A phenylalanine sits on a helix of the target, the C-terminal domain-containing protein of the flagellar hook-length control type from Pseudomonadota, in a largely helical site where leucines and methionines mix with polar residues. The binder is a nanobody. Every structure here, and every gain, loss or tie, is a computational estimate rather than a measurement.

Target sequence: MFMRGARVTFTNELMKNSVVSFMSQNTDLRNDMMLTFRVHLSDNALLLVQLFPSEGEAAEYDKGVAPLVEQIRDMGAKIDMLSGDSSHFKVAGDLRLNQLHGEAR

Starting nanobody: QVQLVESGGGLVQAGGSLRLSCAASGFTSSILYMAWYRQAPGKEREWVAAISVRSGKTRYADSVKGRFTISRDNAKNTVYLQMNSLKPEDTAVYYCNVPAYNPSGIIGIYWGQGTQVTVSA

A model of the two together, with the target as the first chain:
């Protein structure tokens, strides 16, 4: 499995909220993405984590979102792209996926 | 199609006031928030103020807090920037920025052409 993500620092909290709202409606779980979650590092920063079956599926996703990434940078966001093979992935024996999903926002 | 038209720029003496307007038209999708940026000669574009479409919450860059006020007319998709107590360092081209949602999976982040603000000493 291959992890892809980004550390993003937005110019302000409202920019972060608008971009996150758009992503939640439009980009989540596309292109064979197996799971995604976000770590809210501060009011204006986040860490995005996305898991794909392989590097090839992640690369196809990257091509699809490249225009979005460029536009968010043009708004003044700082985006550090992160990727790599994932290992040691473990899930609790009776954990259900709906227990991972918090209240939708 | 989609247009952002800024207006209200001009020449003003330090301590004066201007009100900028940005009229948004041609949007067929949701507008998430609206913002003002500025770019002085030889400098990078910097964020100035933003307003949330849904909540009406506002945010300002530290350099303009207490002097500038962003507001919005929901009926007209128009955002305003009231600029008071203007300083020479506020001299810049001011740009309207509107990121808009497109249901077809194409994101639209739009910029106006800019309006010049010149503040003389």
């Amino acid at each position: 499995m291959f992890m892809r993500g980004a550390r993003v620092t937005f110019t302000n909290e409202l920019m972060k909220n608008s971009v996150v709202s758009f992503m939640s409606q439009n980009t989540d779980l596309r292109n064979d993405m197996m799971l995604t979650f976000r770590v809210h590092l501060s009011d204006n920063a986040l860490l995005l984590v996305q898991l794909f079956p392989s590097e090839g599926e992640a690369a196809e996703y990257d091509k699809g979102v490249a225009p979005l990434v460029e536009q968010i940078r043009d708004m003044g966001a700082k985006i550090d792209m992160l990727s790599g093979d994932s290992s040691h992935f473990k899930v609790a024996g009776d954990l259900r996926l709906n227990q991972l999903h918090g209240e939708a926002r | 199609q989609v247009q952002l038209v800024e207006s209200g720029g001009g020449l003003v003496q330090a301590g004066g006031s201007l009100r900028l307007s940005c009229a948004a038209s041609g949007f067929t999708s949701s507008i998430l928030y609206m913002a003002w940026y500025r770019q002085a000669p030889g400098k990078e574009r910097e964020w100035v103020a933003a307003i949330s479409v849904r909540s009406g919450k506002t945010r300002y860059a530290d350099s303009v807090k207490g002097r500038f006020t962003i507001s919005r007319d929901n009926a007209k998709n128009t955002v305003y920037l009231q600029m008071n107590s203007l300083k020479p360092e506020d001299t810049a081209v001011y740009y309207c920025n509107v990121p808009a949602y497109n249901p077809s999976g194409i994101i639209g982040i739009y910029w106006g052409q800019g309006t010049q603000v010149t503040v003389s000493a």

Residues are numbered sequentially along each chain, not by an antibody scheme. At the start, the nanobody's CDR1 and CDR2 meet target L14, CDR3 lies against target F22, and framework residues join CDR3 around target M75. All mutations are in the nanobody, and each mutant is compared with the parent, the best design so far.

## Position 101

Problem: What does Y101→K do in CDR3?

Solution: Predicted affinity is higher, and this mutant becomes the parent. The tyrosine packs on target F22 and N26 and hydrogen-bonds to N26; the lysine keeps only the hydrogen bond. Nanobody P99 moves from target M75 to F22, and I109 gains a backbone hydrogen bond to target Q71. Removing the ring may let the loop settle differently.

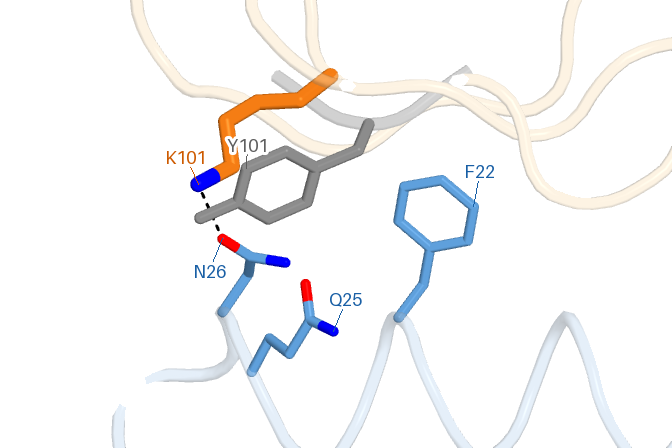
Y101→K with target F22, Q25 and N26, showing the old side chain in gray, the new in orange and the target's residues in blue. Each close-up shows one of several predicted models, with close polar atoms joined by dashes; the text counts only contacts that most of the models share.

## Positions 32 and 52

Problem: How does L32→P in CDR1 fare together with S52→E in CDR2?

Solution: The calculation favors the pair, and both are carried forward. L32 only grazes target S18 and S21, whereas proline packs on F22. Glutamate lies against target L14, as serine does, and nanobody K101 loses its bond to target N26. Proline's ring plausibly suits the aromatic surface, but neither mutation can be credited alone.

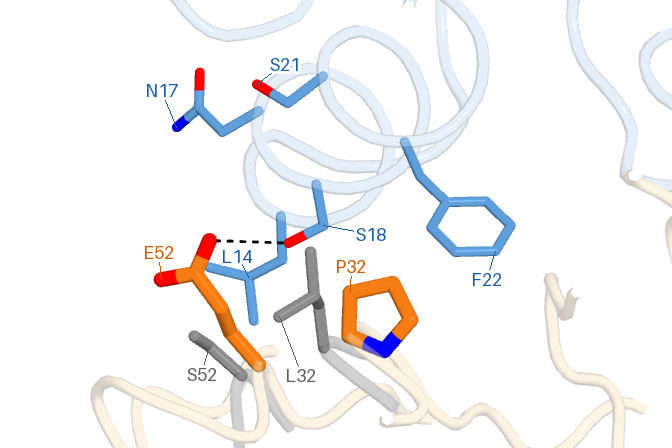
L32→P and S52→E with target L14, N17, S18, S21 and F22.

## Position 57

Problem: What follows from K57→S in CDR2?

Solution: Predicted affinity is essentially unchanged, so the parent stays. Both side chains pack on target L14. The lysine's starting salt bridge to target E13 is already absent in this parent, which may be why its charge is dispensable.

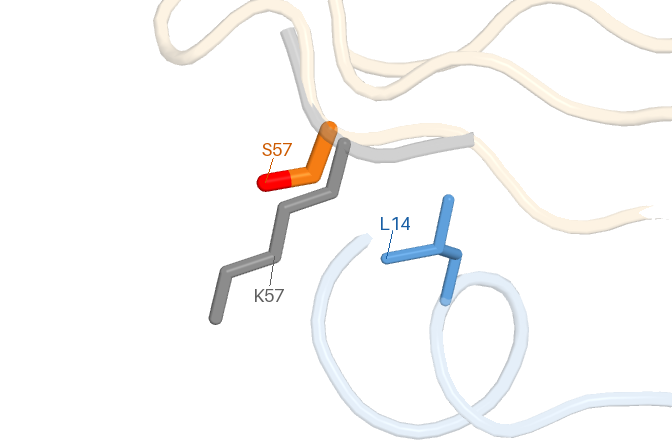
K57→S with target L14.

## Positions 59 and 108

Problem: What happens with R59→F in CDR2 and G108→L in CDR3?

Solution: The mutant comes out far behind in the prediction and is dropped. In the parent, R59 forms a salt bridge with target E13 and packs on L14, while G108 skims target Q71. The mutant cannot be placed reliably on the target. Lost charge pairing or a crowded loop could each be responsible.

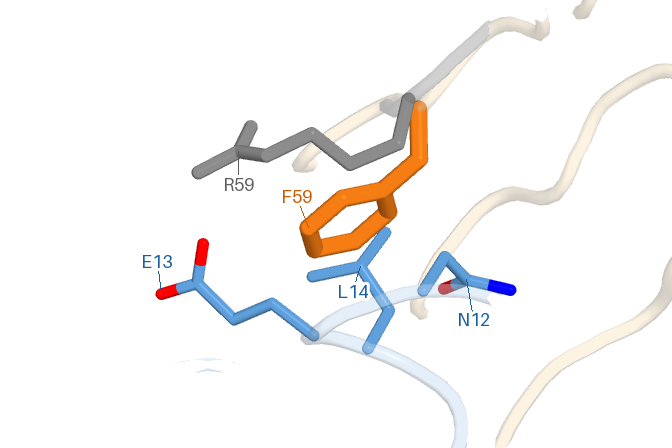
R59→F with target N12, E13 and L14, the mutant laid onto the parent's pose.

## Positions 99 and 105

Problem: How does CDR3 respond to P99→S with G105→N?

Solution: Predicted affinity is lower, and neither is kept. Proline packs on target F22, but serine merely brushes M75. Position 105 goes from a faint touch on target N26 to no lasting contact. A small polar residue may cover this nonpolar patch poorly, though replacing glycine could also strain the loop.

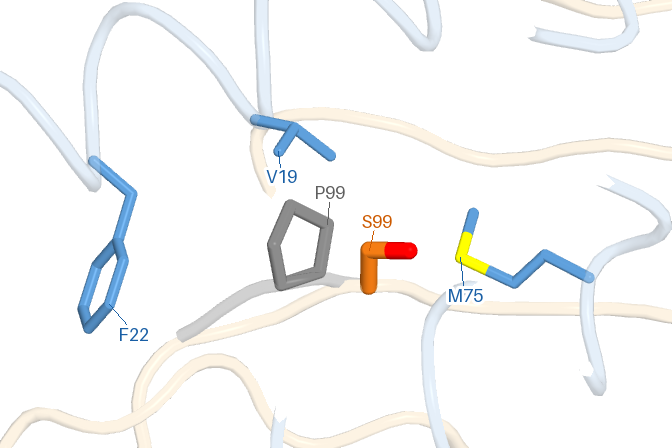
P99→S with target V19, F22 and M75.

## Positions 29 and 100

Problem: What is the effect of S29→T in CDR1 plus A100→L in CDR3?

Solution: The calculation strongly disfavors the pair, leaving the parent in place. Position 29 loses its glancing contact with target F22, and leucine at 100 engages F22 as little as alanine does. Nanobody I109 even adds packing on target I72. These contacts do not explain so large a drop.

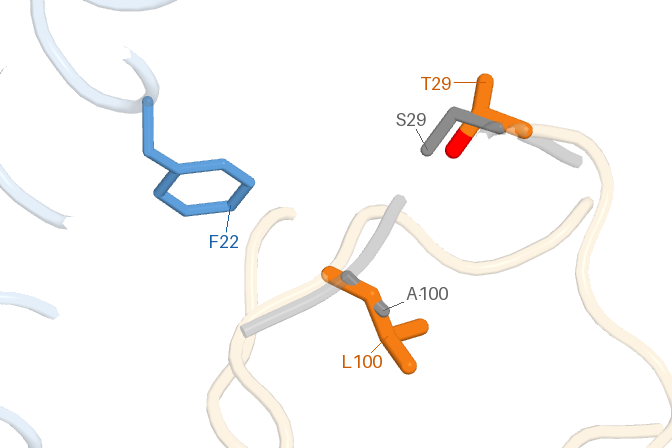
S29→T and A100→L with target F22.

## Positions 33 and 59

Problem: Where does Y33→H in CDR1, combined with R59→Q, leave the design?

Solution: It falls far behind the parent in the prediction and is set aside. Y33 hydrogen-bonds to target N12 and packs across L14, M15, S18 and V19; the smaller histidine packs and hydrogen-bonds only at S18. Glutamine at 59 touches target N12 and L14 but, being neutral, forfeits the salt bridge to E13. Either loss could be costly.

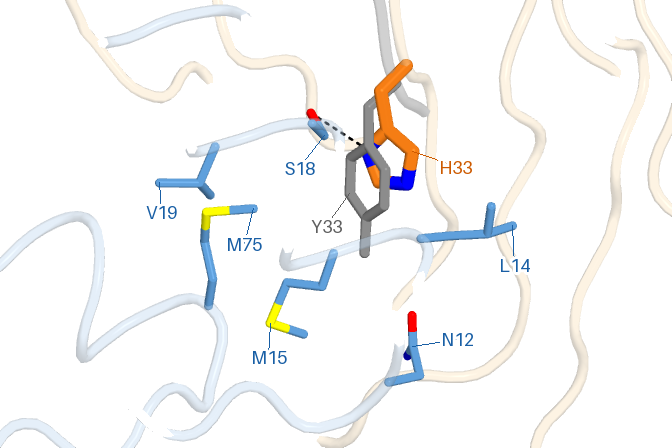
Y33→H with target N12, L14, M15, S18, V19 and M75.

## Position 52

Problem: What does E52→L do on its own?

Solution: Predicted affinity is far lower, so glutamate stays. It packs on target L14 in the parent, while the mutant yields no dependable arrangement. Leucine against leucine sounds compatible, but target N17 and S18 are nearby, and this spot may prefer a polar side chain.

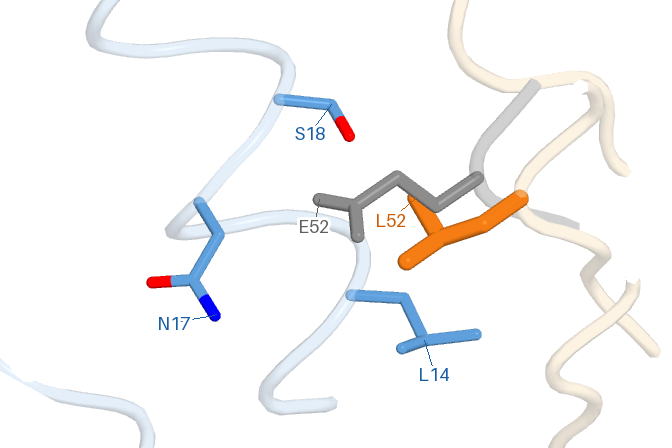
E52→L with target L14, N17 and S18.

## Positions 101 and 109

Problem: How do K101→I and I109→S perform together in CDR3?

Solution: They are heavily disfavored by the calculation and discarded. Isoleucine at 101 packs on target F22, which lysine hardly reaches. I109, however, spans target M23, Q71 and M75 and makes a backbone hydrogen bond to Q71; serine retains only packing on Q71. Nanobody W111 also leaves target M75. Thinner nonpolar cover there is a plausible cause, though the mutations are not separated.

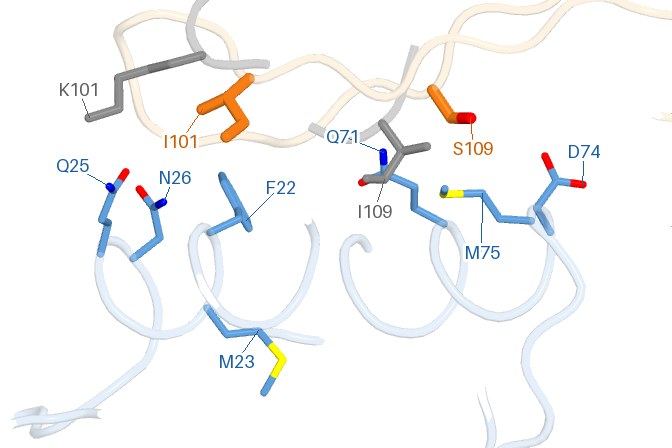
K101→I and I109→S with target F22, M23, Q25, N26, Q71, D74 and M75.

## Positions 99 and 107

Problem: What comes of P99→M with I107→V in CDR3?

Solution: The mutant comes out level in the prediction and is not adopted. Methionine keeps proline's contact with target F22 and adds V19. The shorter valine holds target F22 but gives up isoleucine's contacts with M23 and Q25. The gain and loss may offset each other.

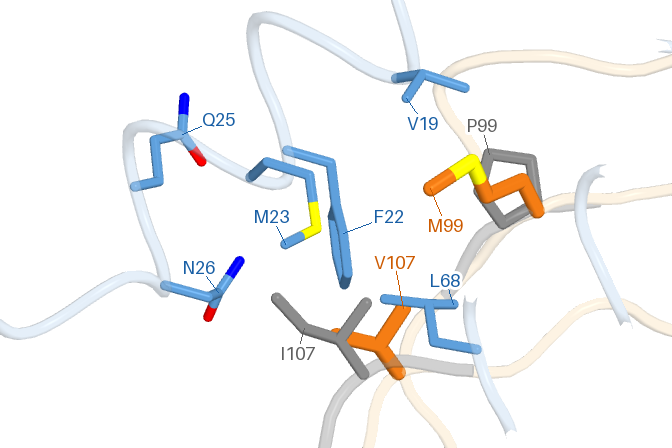
P99→M and I107→V with target V19, F22, M23, Q25, N26 and L68.

## Positions 52 and 99

Problem: What happens when E52→L is paired with P99→L?

Solution: Predicted affinity is lower, and the parent remains. This time L52 is modelled against target L14, like the glutamate it replaces. L99 extends from target F22 to S18 and V19. Given its result alone, E52→L is the likelier liability, although its contact does not reveal why.

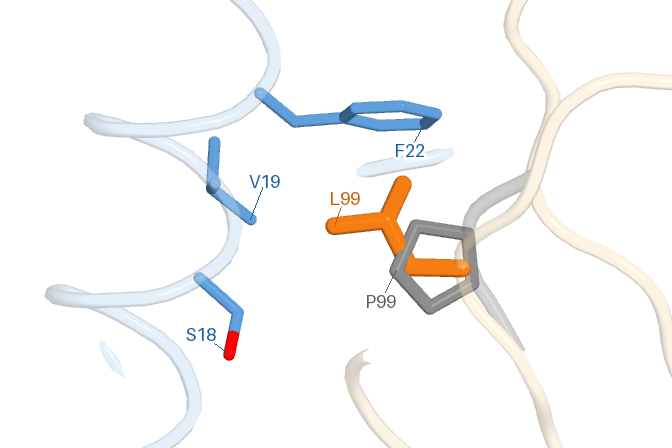
P99→L with target S18, V19 and F22.

## Position 99

Problem: What does P99→L do by itself?

Solution: The calculation has no clear preference, so proline stays. Leucine again adds target S18 and V19 to the F22 contact, and nanobody I109 picks up target I72. Broader packing need not raise predicted affinity. The tie also points to E52→L as the source of the preceding loss.

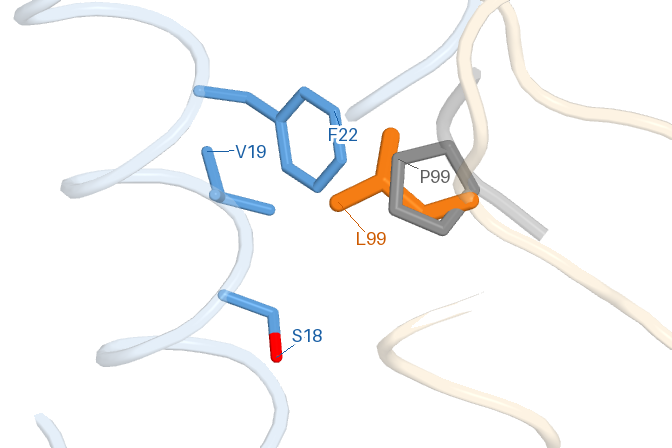
P99→L with target S18, V19 and F22.

## Positions 107 and 109

Problem: How does I107→L fare alongside I109→A?

Solution: The pair comes out behind in the prediction and is not kept. L107 stays on target F22 and trades M23 and Q25 for L68. Alanine at 109 preserves the backbone hydrogen bond to target Q71 and touches M75, but no longer packs on M23 or Q71. As with serine, a short side chain may leave this space underfilled.

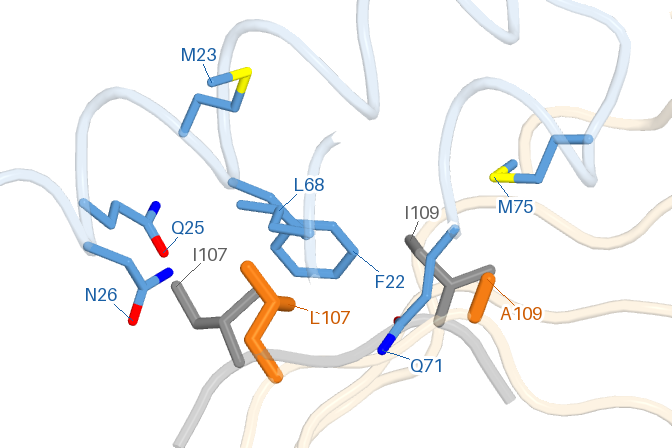
I107→L and I109→A with target F22, M23, Q25, N26, L68, Q71 and M75.

## Leucines at 99 and 107

Problem: What results from combining P99→L and I107→L?

Solution: Predicted affinity is higher, and this mutant becomes the parent. Position 99 now packs on target M75 instead of F22, while L107 bridges target F22 and L68, leaving M23 and Q25. Nanobody I109 loses its backbone bond to target Q71. Since P99→L alone is neutral, the gain appears to need I107→L, either by itself or because the leucines share out the nonpolar surface well.

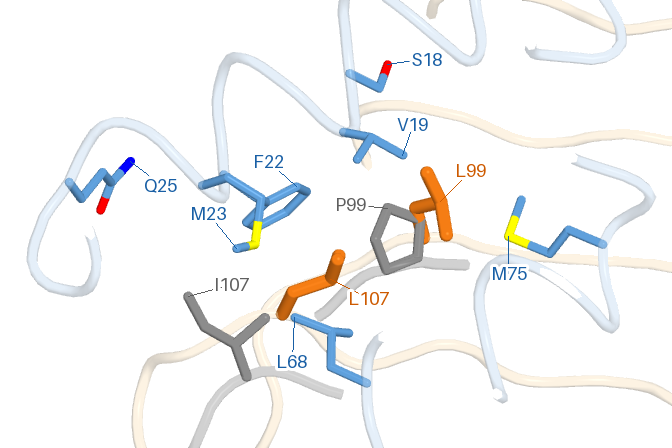
P99→L and I107→L with target S18, V19, F22, M23, Q25, L68 and M75.

## Positions 106 and 108

Problem: What do I106→S and G108→A do in CDR3?

Solution: The prediction is about even, and the parent is retained. Neither original residue holds a steady contact; the serine just grazes target F22, and the alanine Q71. Nanobody K101 gains a hydrogen bond to target Q25 while P32 slips off F22. The mutated positions seem peripheral.

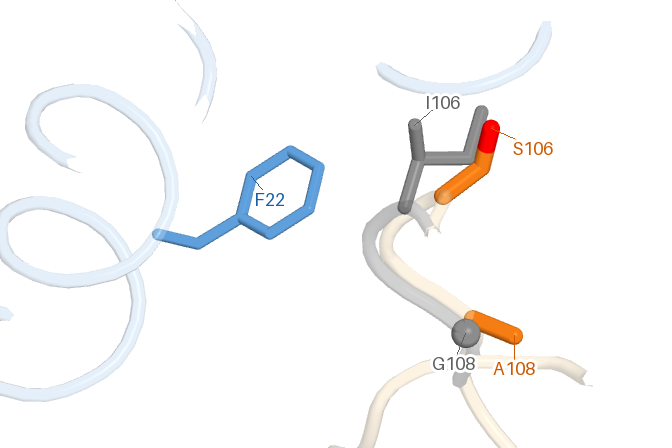
I106→S and G108→A with target F22.

## Position 57 in the present parent

Problem: What does K57→S do in this background?

Solution: Predicted affinity again holds steady, and lysine stays. Either residue packs on target L14, suggesting that this contact needs neither length nor charge.

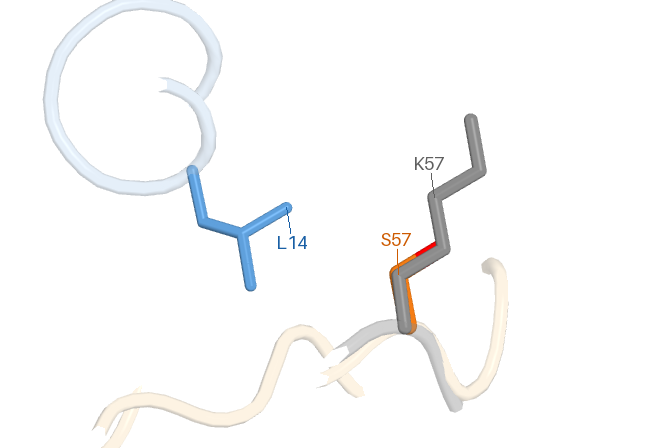
K57→S with target L14.

## What the predictions favor

The best design carries L32→P, S52→E, P99→L, Y101→K and I107→L. It comes out far ahead of the start in the prediction, with moderate confidence in its modelled interface.

Final nanobody: QVQLVESGGGLVQAGGSLRLSCAASGFTSSIPYMAWYRQAPGKEREWVAAIEVRSGKTRYADSVKGRFTISRDNAKNTVYLQMNSLKPEDTAVYYCNVLAKNPSGILGIYWGQGTQVTVSA

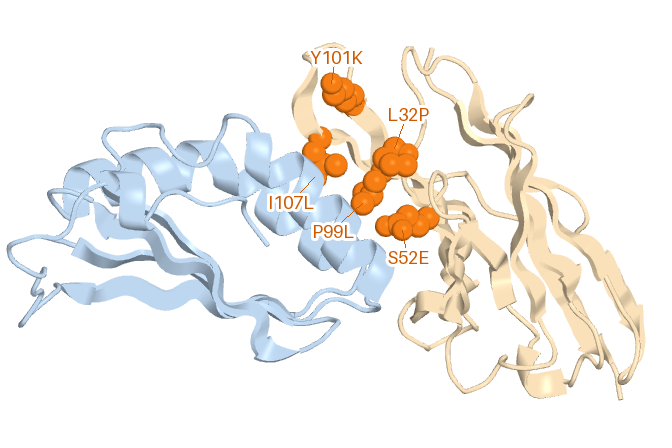
The whole final complex, with the target in pale blue, the nanobody in pale orange and the side chains that differ from the start as orange spheres.

The predictions favor nonpolar cover over target F22, L68, I72 and M75. Nanobody P32 and L107 meet F22, with L107 also reaching L68, while L99, I109, Y37 and W111 surround M75. At 101, lysine is preferred to tyrosine. Framework Y37 and R45 add hydrogen bonds to the target backbone at M75 and D74, although neither is tested by mutation.

Around target L14, the favored design mixes packing with polar chemistry: a broad, hydrogen-bonding tyrosine at nanobody 33, glutamate at 52, and arginine at 59 to pair with target E13. Nanobody W47 rests on target T11 and N12. Position 57 tolerates serine, as 106 and 108 tolerate serine and alanine together.

The clearest thing to avoid is leucine at 52. Shrinking I109 or replacing Y33 or R59 also accompanies lower predicted affinity, as do P99→S with G105→N and S29→T with A100→L, though all of that evidence comes from paired mutations.